# Side-chain changes in a minibinder against a helix-turn-helix regulator

The target is a helix-turn-helix transcriptional regulator from Hyphomicrobiaceae.

Target sequence: MTVDTESRLSPRELQCLGLLALGHSNDGIAKEIGIRPPTVAMHLANARAKLKAVTREHAVAIAVSRGLIRV

Starting binder sequence: SEREEYKELFLALVKLVKEHGPDFFEVLEEEVPPDQEEQFEAFKEYLKDAAENPDDLEAFLDEDALDSIAFFFKRLPGVAKRALELIKALQ

Modelled complex:
Amino acid sequence: MTVDTESRLSPRELQCLGLLALGHSNDGIAKEIGIRPPTVAMHLANARAKLKAVTREHAVAIAVSRGLIRV
Amino acid sequence: SEREEYKELFLALVKLVKEHGPDFFEVLEEEVPPDQEEQFEAFKEYLKDAAENPDDLEAFLDEDALDSIAFFFKRLPGVAKRALELIKALQ
Repeated sequence: MTVDTESRLSPRELQCLGLLALGHSNDGIAKEIGIRPPTVAMHLANARAKLKAVTREHAVAIAVSRGLIRV
Repeated sequence: SEREEYKELFLALVKLVKEHGPDFFEVLEEEVPPDQEEQFEAFKEYLKDAAENPDDLEAFLDEDALDSIAFFFKRLPGVAKRALELIKALQ
């Protein structure tokens, strides 16, 4: 059973996903947060996986609908 | 602990990238389920970035990074197992 760990977005994952929802690129997110772009990509990939989303756009929609982020 | 084991595995993979380049990723790719290729690609770039920026490696591995690395290996356990086998074989 793998449910518990996969359902929880970290603070960084939420931060990256929120900026993605506002239209920032990975590079833009990296600049805003002060981390490197591959680190952003890792956080977004993990967020998408945890939300069981098919696309990044789907991940944003799920996160907004669940109240995890605001647009 | 499990987090410490995943940290050590990640650090060993960073060393392999530095010493041998990325060719060993082909071996790891065999263990990636088709629906997890994006996550593996993100991990590969993350690992390569760590290998290219060794001066900051300990600061790079803060709590958020360790959580992300642990999540990756837990989600792709075939990759974690294969990586460990590869590291043992190359020692």

All structures and binding effects here are computed, and would need experiments to confirm them.

## Step 1: p.Ala65Asn

How would p.Ala65Asn alter the binder's predicted engagement with the target? It strengthens engagement. In binder helix 5, Ala65 makes no lasting contact, whereas asparagine just reaches target Thr39 and His43. A longer, polar side chain plausibly suits these polar neighbors, although binder Phe43 loses contact with target Met42. This variant becomes the working design.

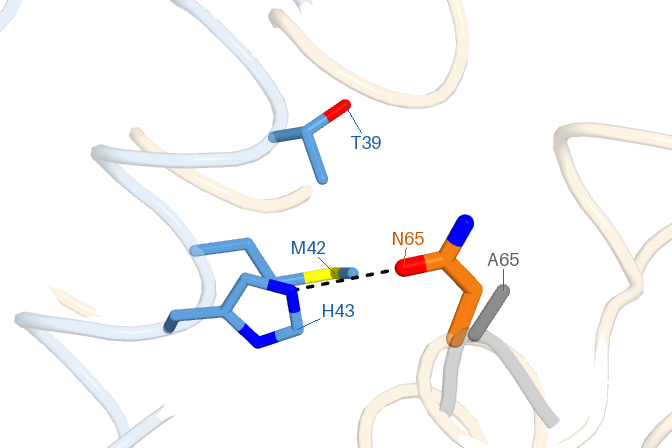
The p.Ala65Asn site, with the old side chain gray, the new one orange, and target Thr39, Met42 and His43 blue. Here and below, any dashes link polar atoms that lie close in one sampled model; the text counts only contacts that most of the models share.

## Step 2: p.Asn53Glu

Is the p.Asn53Glu variant predicted to bind less well than the working design? Yes, far less well. Asn53, in a binder loop, only grazes target Arg36, while glutamate forms a salt bridge with it. Elsewhere, binder Phe43 regains target Met42 and binder Glu38 leaves target Ala45. These contacts do not explain so large a setback, and Asn53 stays.

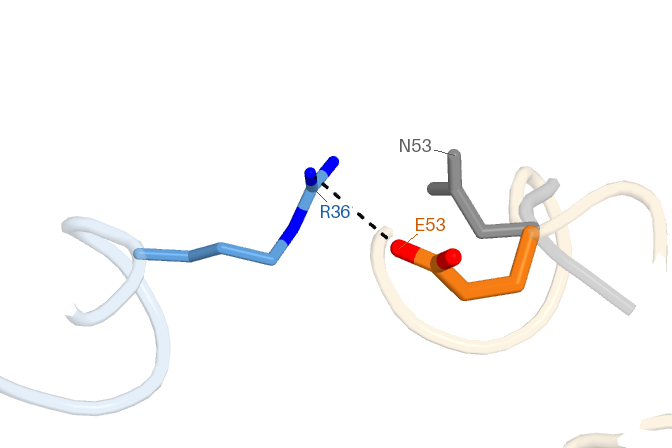
The p.Asn53Glu change beside target Arg36.

## Step 3: p.Gln39Arg + p.Ala42Leu + p.Arg75Phe

Is the prediction for this variant better, worse or a tie? Much worse. In binder helix 3, Gln39 rests against target Ala45; arginine instead hydrogen-bonds to that residue's backbone and to target Asn46. Binder Ala42 touches target Ala41 and Met42, but the bulkier leucine keeps only Ala41. In helix 5, Phe75 meets target Ala49 as Arg75 does. No single change can be blamed, and none is kept.

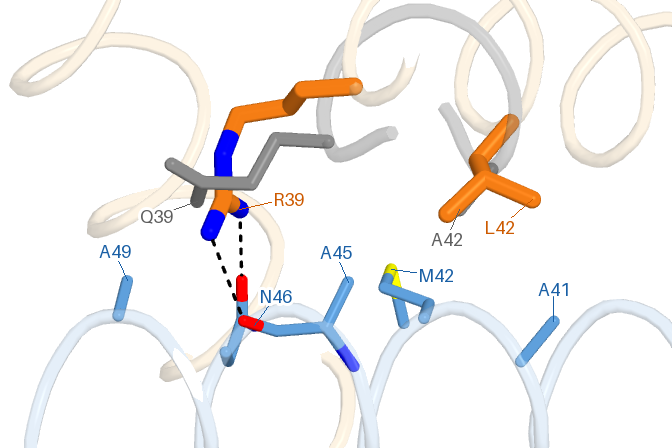
The p.Gln39Arg and p.Ala42Leu changes with target Ala41, Met42, Ala45 and Asn46.

## Step 4: p.Asn53Gln

What would p.Asn53Gln do to predicted engagement? It weakens it. The longer amide still only brushes target Arg36, while binder Phe60 loses its contact with that arginine and binder Glu38 leaves target Ala45. Extra length at this loop position may disturb the packing nearby, so the working design keeps asparagine.

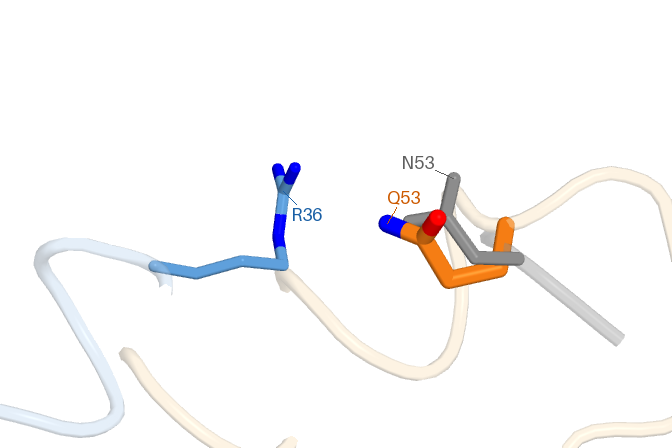
The p.Asn53Gln change beside target Arg36.

## Step 5: p.Glu38Arg

Does the p.Glu38Arg variant bind less well than the working design in the model? Yes, by a wide margin. Glu38, in binder helix 3, lies against target Ala45 and Arg48 and forms salt bridges with target Arg48 and Arg56. Arginine forfeits those bridges and puts a positive charge next to Arg48. Repulsion is a likely cause, and the change is dropped.

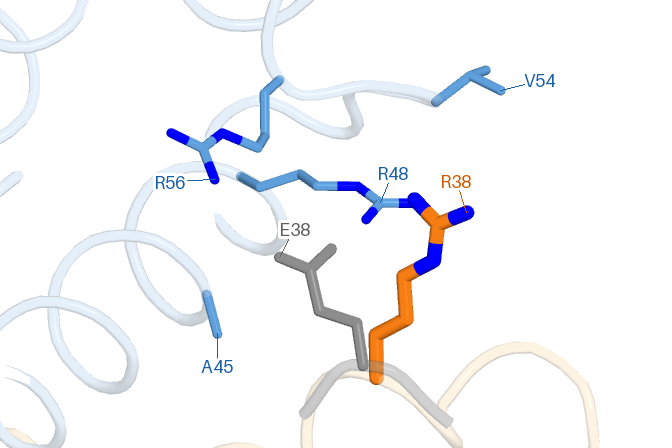
The p.Glu38Arg change with target Ala45, Arg48 and Arg56.

## Step 6: p.Glu38Leu + p.Asp49Tyr + p.Phe71Leu + p.Arg75Lys

Better, worse or a tie: how is this variant predicted to fare? Far worse. In binder helix 3, Leu38 and Tyr49 preserve packing but cannot form the acids' salt bridges, to target Arg48 and Arg56 from position 38 and to target Arg36 from position 49. In helix 5, Leu71 loses phenylalanine's contacts with target Asn46, Ala49 and Lys50, and Lys75 lets go of Ala49. Any of these losses could contribute, and the set is discarded.

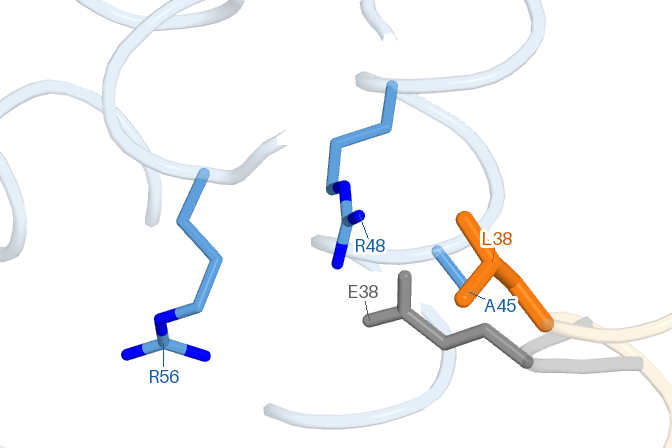
The p.Glu38Leu change with target Ala45, Arg48 and Arg56.

## Step 7: p.Gln39Met + p.Asp49Thr + p.Asn53Ser + p.Phe60Leu

How would these changes affect predicted engagement? They weaken it greatly. In the working design, Gln39 meets target Ala45, while binder Asp49, Asn53 and Phe60 (in helix 4) gather around target Arg36. The variant cannot be placed reliably on the target, so its contacts are unknown. Removing both an acid and an aromatic ring near Arg36 may contribute. Nothing carries forward.

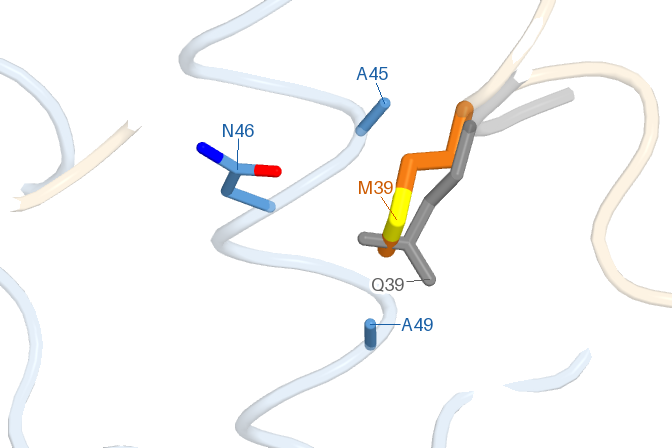
The p.Gln39Met change with target Ala45, Asn46 and Ala49.

## Step 8: p.Glu38Gln

Is the p.Glu38Gln variant expected to bind less well than the working design? No, about as well. Glutamine replaces the salt bridges to target Arg48 and Arg56 with a hydrogen bond to Arg48. A neutral polar partner therefore seems sufficient here. With no clear gain, the working design retains Glu38.

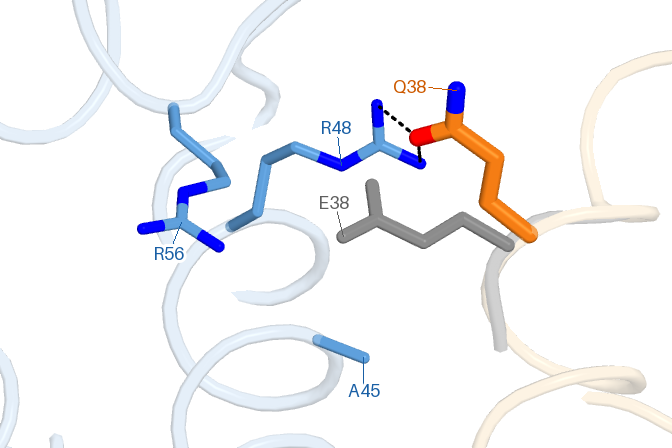
The p.Glu38Gln change with target Ala45, Arg48 and Arg56.

## Step 9: p.Ser68Gly

Does p.Ser68Gly come out better, worse or tied in the prediction? Better. Ser68, in binder helix 5, hydrogen-bonds to target His43. Glycine gives up that bond and engages target Asn46 through its backbone. Glycine usually destabilizes a helix, but here the absence of a side chain may let the helix sit more comfortably against the target. Gly68 joins the working design.

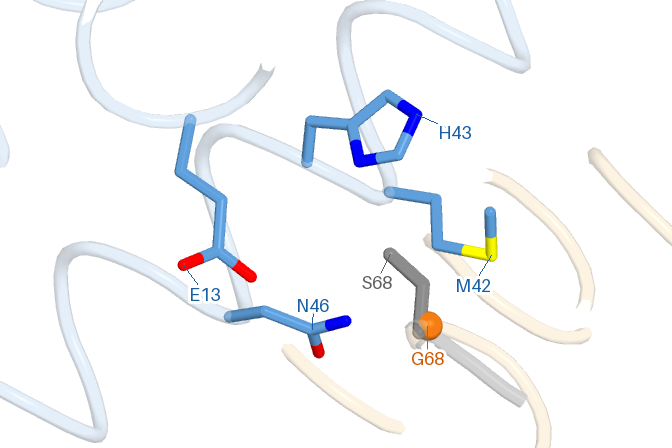
The p.Ser68Gly change with target Met42, His43 and Asn46.

## Step 10: p.Gly68Asn

How would p.Gly68Asn shift modelled engagement? It weakens it. Where glycine offers a backbone hydrogen bond to target Asn46, asparagine bonds to the same residue and also leans on target Met42. However, binder Asn65 loses a hydrogen bond to target His43, and binder Phe60 leaves target Arg36. Added bulk may displace neighboring contacts, and Gly68 stays.

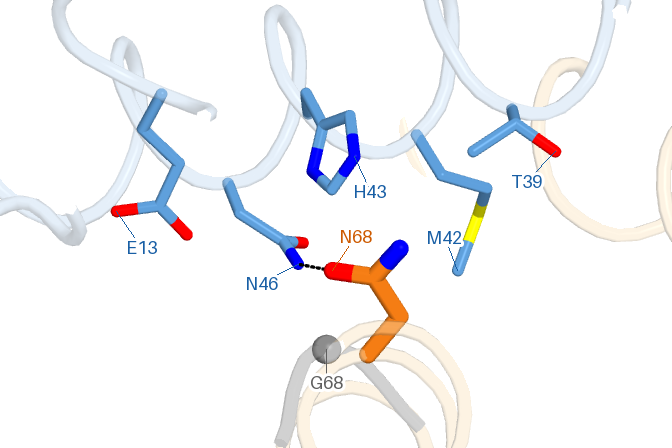
The p.Gly68Asn change with target Met42, His43 and Asn46.

## Step 11: p.Glu38Asp + p.Phe60Tyr + p.Arg75Asn

Is this variant predicted to bind less well than the working design? No, it binds better. The shorter Asp38 keeps the salt bridge to target Arg48 and nestles against it. Tyr60 adds a hydroxyl and hydrogen-bonds to target Arg36, which phenylalanine merely touches. Asn75 only skims target Thr2 and Ala49, where arginine rests on Ala49. Binder Asp35 also gains a backbone hydrogen bond with Arg48. The credit cannot be divided, and all three changes are kept.

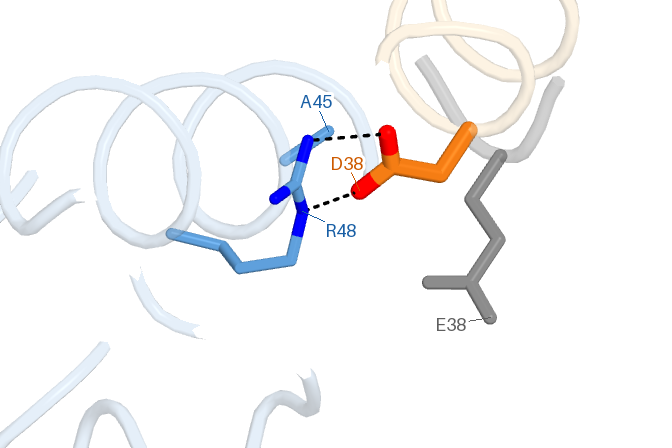
The p.Glu38Asp change with target Ala45 and Arg48.

## Step 12: p.Asp49Glu

Is p.Asp49Glu computed to be better, worse or a tie? Worse. Both acids at this binder helix 3 position lie against target Arg36 and Pro38, but only aspartate forms the salt bridge with Arg36. The extra methylene probably moves the carboxylate out of position, so matching charge alone is not enough. Asp49 remains.

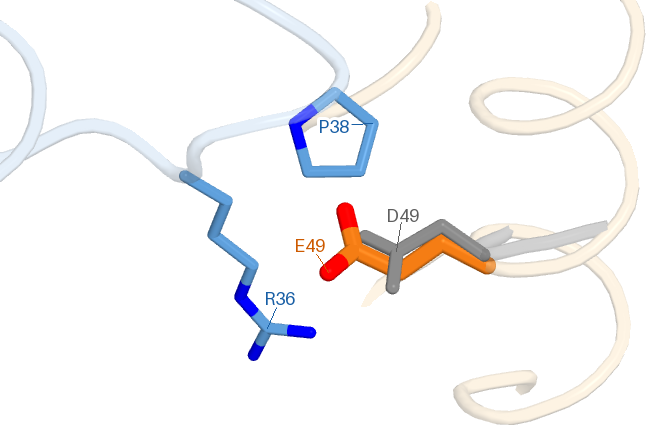
The p.Asp49Glu change with target Arg36 and Pro38.

## Step 13: p.Gln36Val + p.Glu45Leu + p.Phe71Leu + p.Asn75Tyr

What would these changes do to predicted engagement? They weaken it sharply. In a binder loop, Val36 grazes target Arg48 as glutamine does. Leu45, in helix 3, firms up a faint contact with target Pro38, and Tyr75 settles against target Val3 and Ala49. Leu71, however, keeps only target Asn46, losing Ala49 and Lys50. The missing ring is a plausible but unproven cause, and the set is dropped.

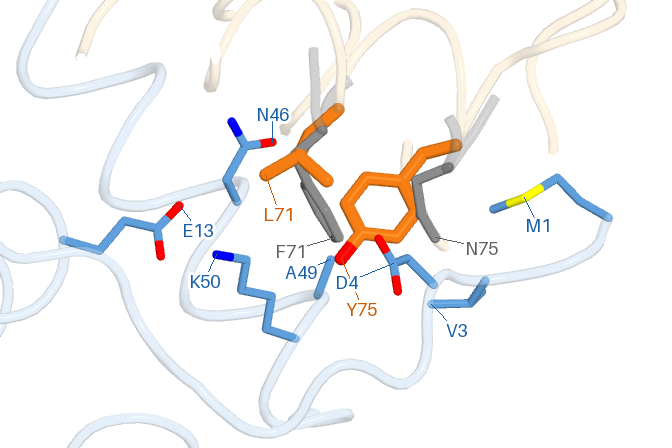
The p.Phe71Leu and p.Asn75Tyr changes with target Val3, Asn46, Ala49 and Lys50.

## Step 14: p.Pro33Val + p.Gln36Glu + p.Phe71Ile + p.Pro77Asp

Does the model have this variant binding less well than the working design? Yes, much less well. Binder positions 33, in a loop, and 77, in helix 6, make no lasting target contact before or after. Glu36 loses glutamine's light touch on target Arg48, and binder Asp35 loses its backbone bond there. Ile71 retains target Asn46 and Lys50 but not Ala49. Losing the ring may again matter, though replacing prolines could also alter the fold. None is kept.

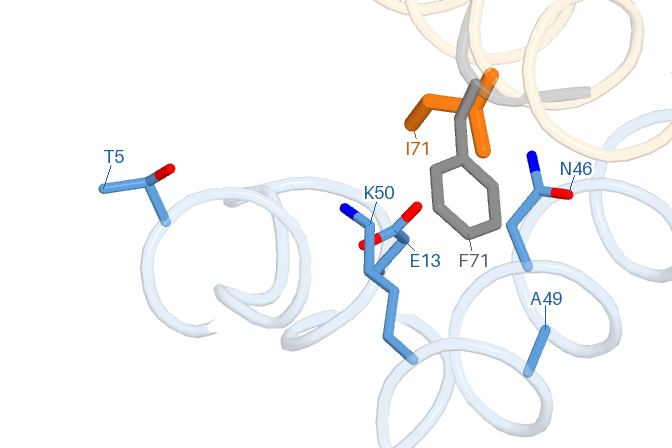
The p.Phe71Ile change with target Asn46, Ala49 and Lys50.

## Step 15: p.Gln36Ser + p.Tyr46Leu + p.Asn53Glu

Is the predicted result better, worse or a tie? Roughly a tie. Binder Ser36, like glutamine, brushes target Arg48. In binder helix 3, Tyr46 covers target Thr39 and Met42, whereas leucine covers target Pro38 and Met42. Binder Glu53 again bridges to target Arg36, without the setback of step 2, so its effect seems to depend on its surroundings. The working design is unchanged.

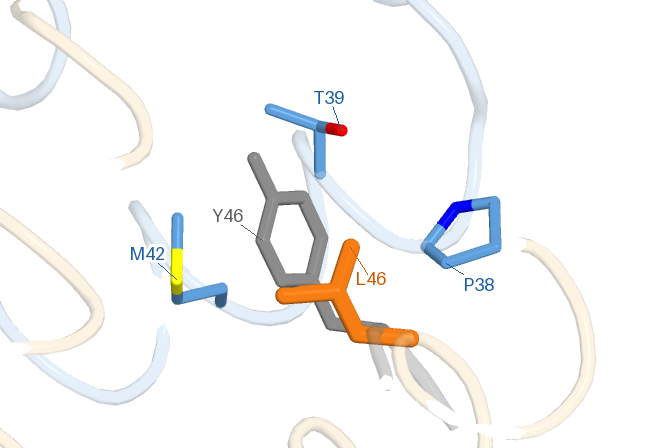
The p.Tyr46Leu change with target Pro38, Thr39 and Met42.

## Step 16: p.Glu19Lys + p.Glu29Lys + p.Gln36Asn + p.Tyr46Phe

How would these changes alter predicted engagement? They strengthen it. The charge reversals, in binder helices 1 and 2, involve no lasting target contact. Binder Asn36 still skims target Arg48, and Phe46 covers target Thr39 and Met42 just as tyrosine does, suggesting that the hydroxyl is dispensable. The unchanged contacts do not explain the gain. All four changes enter the working design.

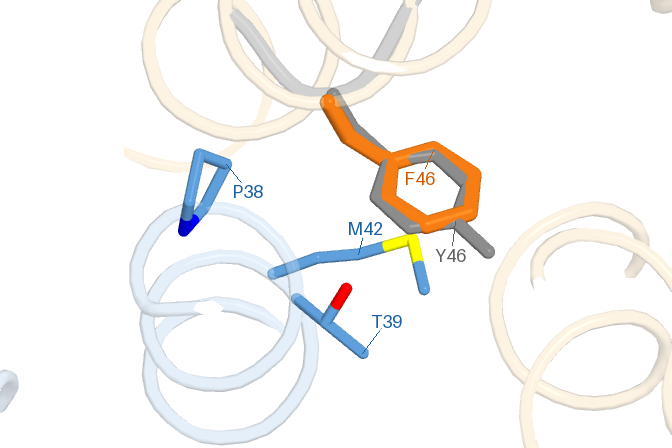
The p.Tyr46Phe change with target Pro38, Thr39 and Met42.

## Step 17: p.Phe46Ala

Is the p.Phe46Ala variant expected to bind less well than the working design? Yes, less well. Alanine gives up the ring's contacts with target Thr39 and Met42 and scarcely reaches target Pro38. Binder Asn65 also loses its hydrogen bond to target His43. A methyl group is probably too small to cover this largely nonpolar patch, so Phe46 stays.

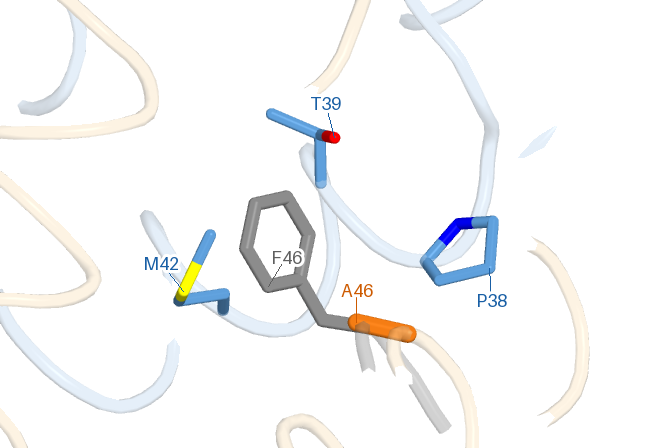
The p.Phe46Ala change with target Pro38, Thr39 and Met42.

## Step 18: p.Asp38Glu + p.Tyr60Phe + p.Gly68Ser

Does restoring these starting residues give a better, worse or tied prediction? Worse. Binder Glu38 preserves the salt bridge to target Arg48, but Phe60 trades tyrosine's hydrogen bond to target Arg36 for simple contact. Ser68 adds a hydrogen bond to target His43 while keeping the backbone bond to target Asn46. The outcome agrees with steps 9 and 11 without isolating any change, and the reversions are dropped.

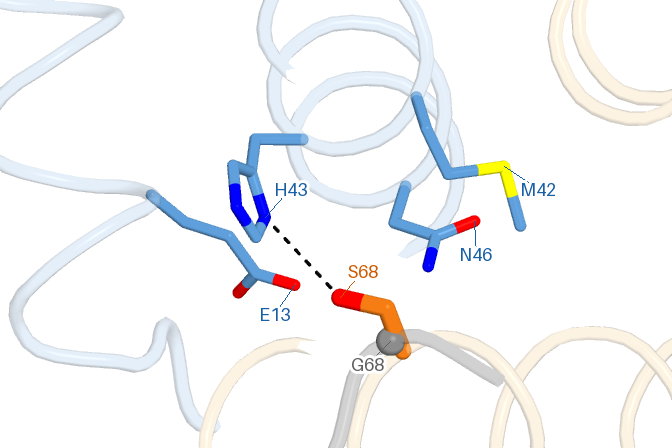
The p.Gly68Ser change with target Met42, His43 and Asn46.

## The final design

The best design comes from step 16 and combines the changes of steps 1, 9, 11 and 16. It is predicted to bind far better than the starting binder, with a confidently modelled interface.

Final binder sequence: SEREEYKELFLALVKLVKKHGPDFFEVLKEEVPPDNEDQFEAFKEFLKDAAENPDDLEAYLDEDNLDGIAFFFKNLPGVAKRALELIKALQ

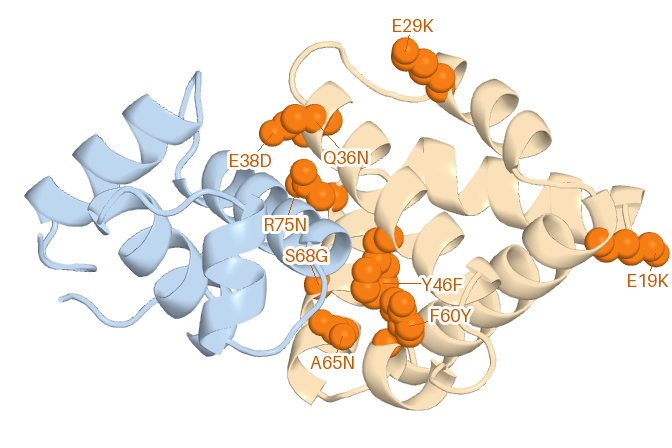
The final complex, with the target pale blue, the binder pale orange and side chains that differ from the start as orange spheres.

## What this target wants from a binder

The predictions favor acidic or polar partners for the target's arginines. Binder Asp49 pairs with target Arg36, supported by a hydrogen bond from binder Tyr60. Binder Asp38 pairs with target Arg48, though glutamine can stand in for an acid there. Binder Asp64, never varied, bridges to target Arg12.

Between these sites, the predictions favor a large hydrophobic residue at binder position 46, over target Met42, and apparently phenylalanine at 71, across target Asn46, Ala49 and Lys50. Binder Gln39 and Ala42 lie against target Ala45 and Ala41, respectively. In binder helix 5, Asn65 suits target His43, and glycine is preferred at 68, beside target Asn46.

In the binder, the predictions argue against positive charge at 38, a longer acid at 49, alanine at 46, added bulk at 68 and lengthening Asn53 on its own. Every variant lacking Phe71 also fares far worse, though always alongside other changes.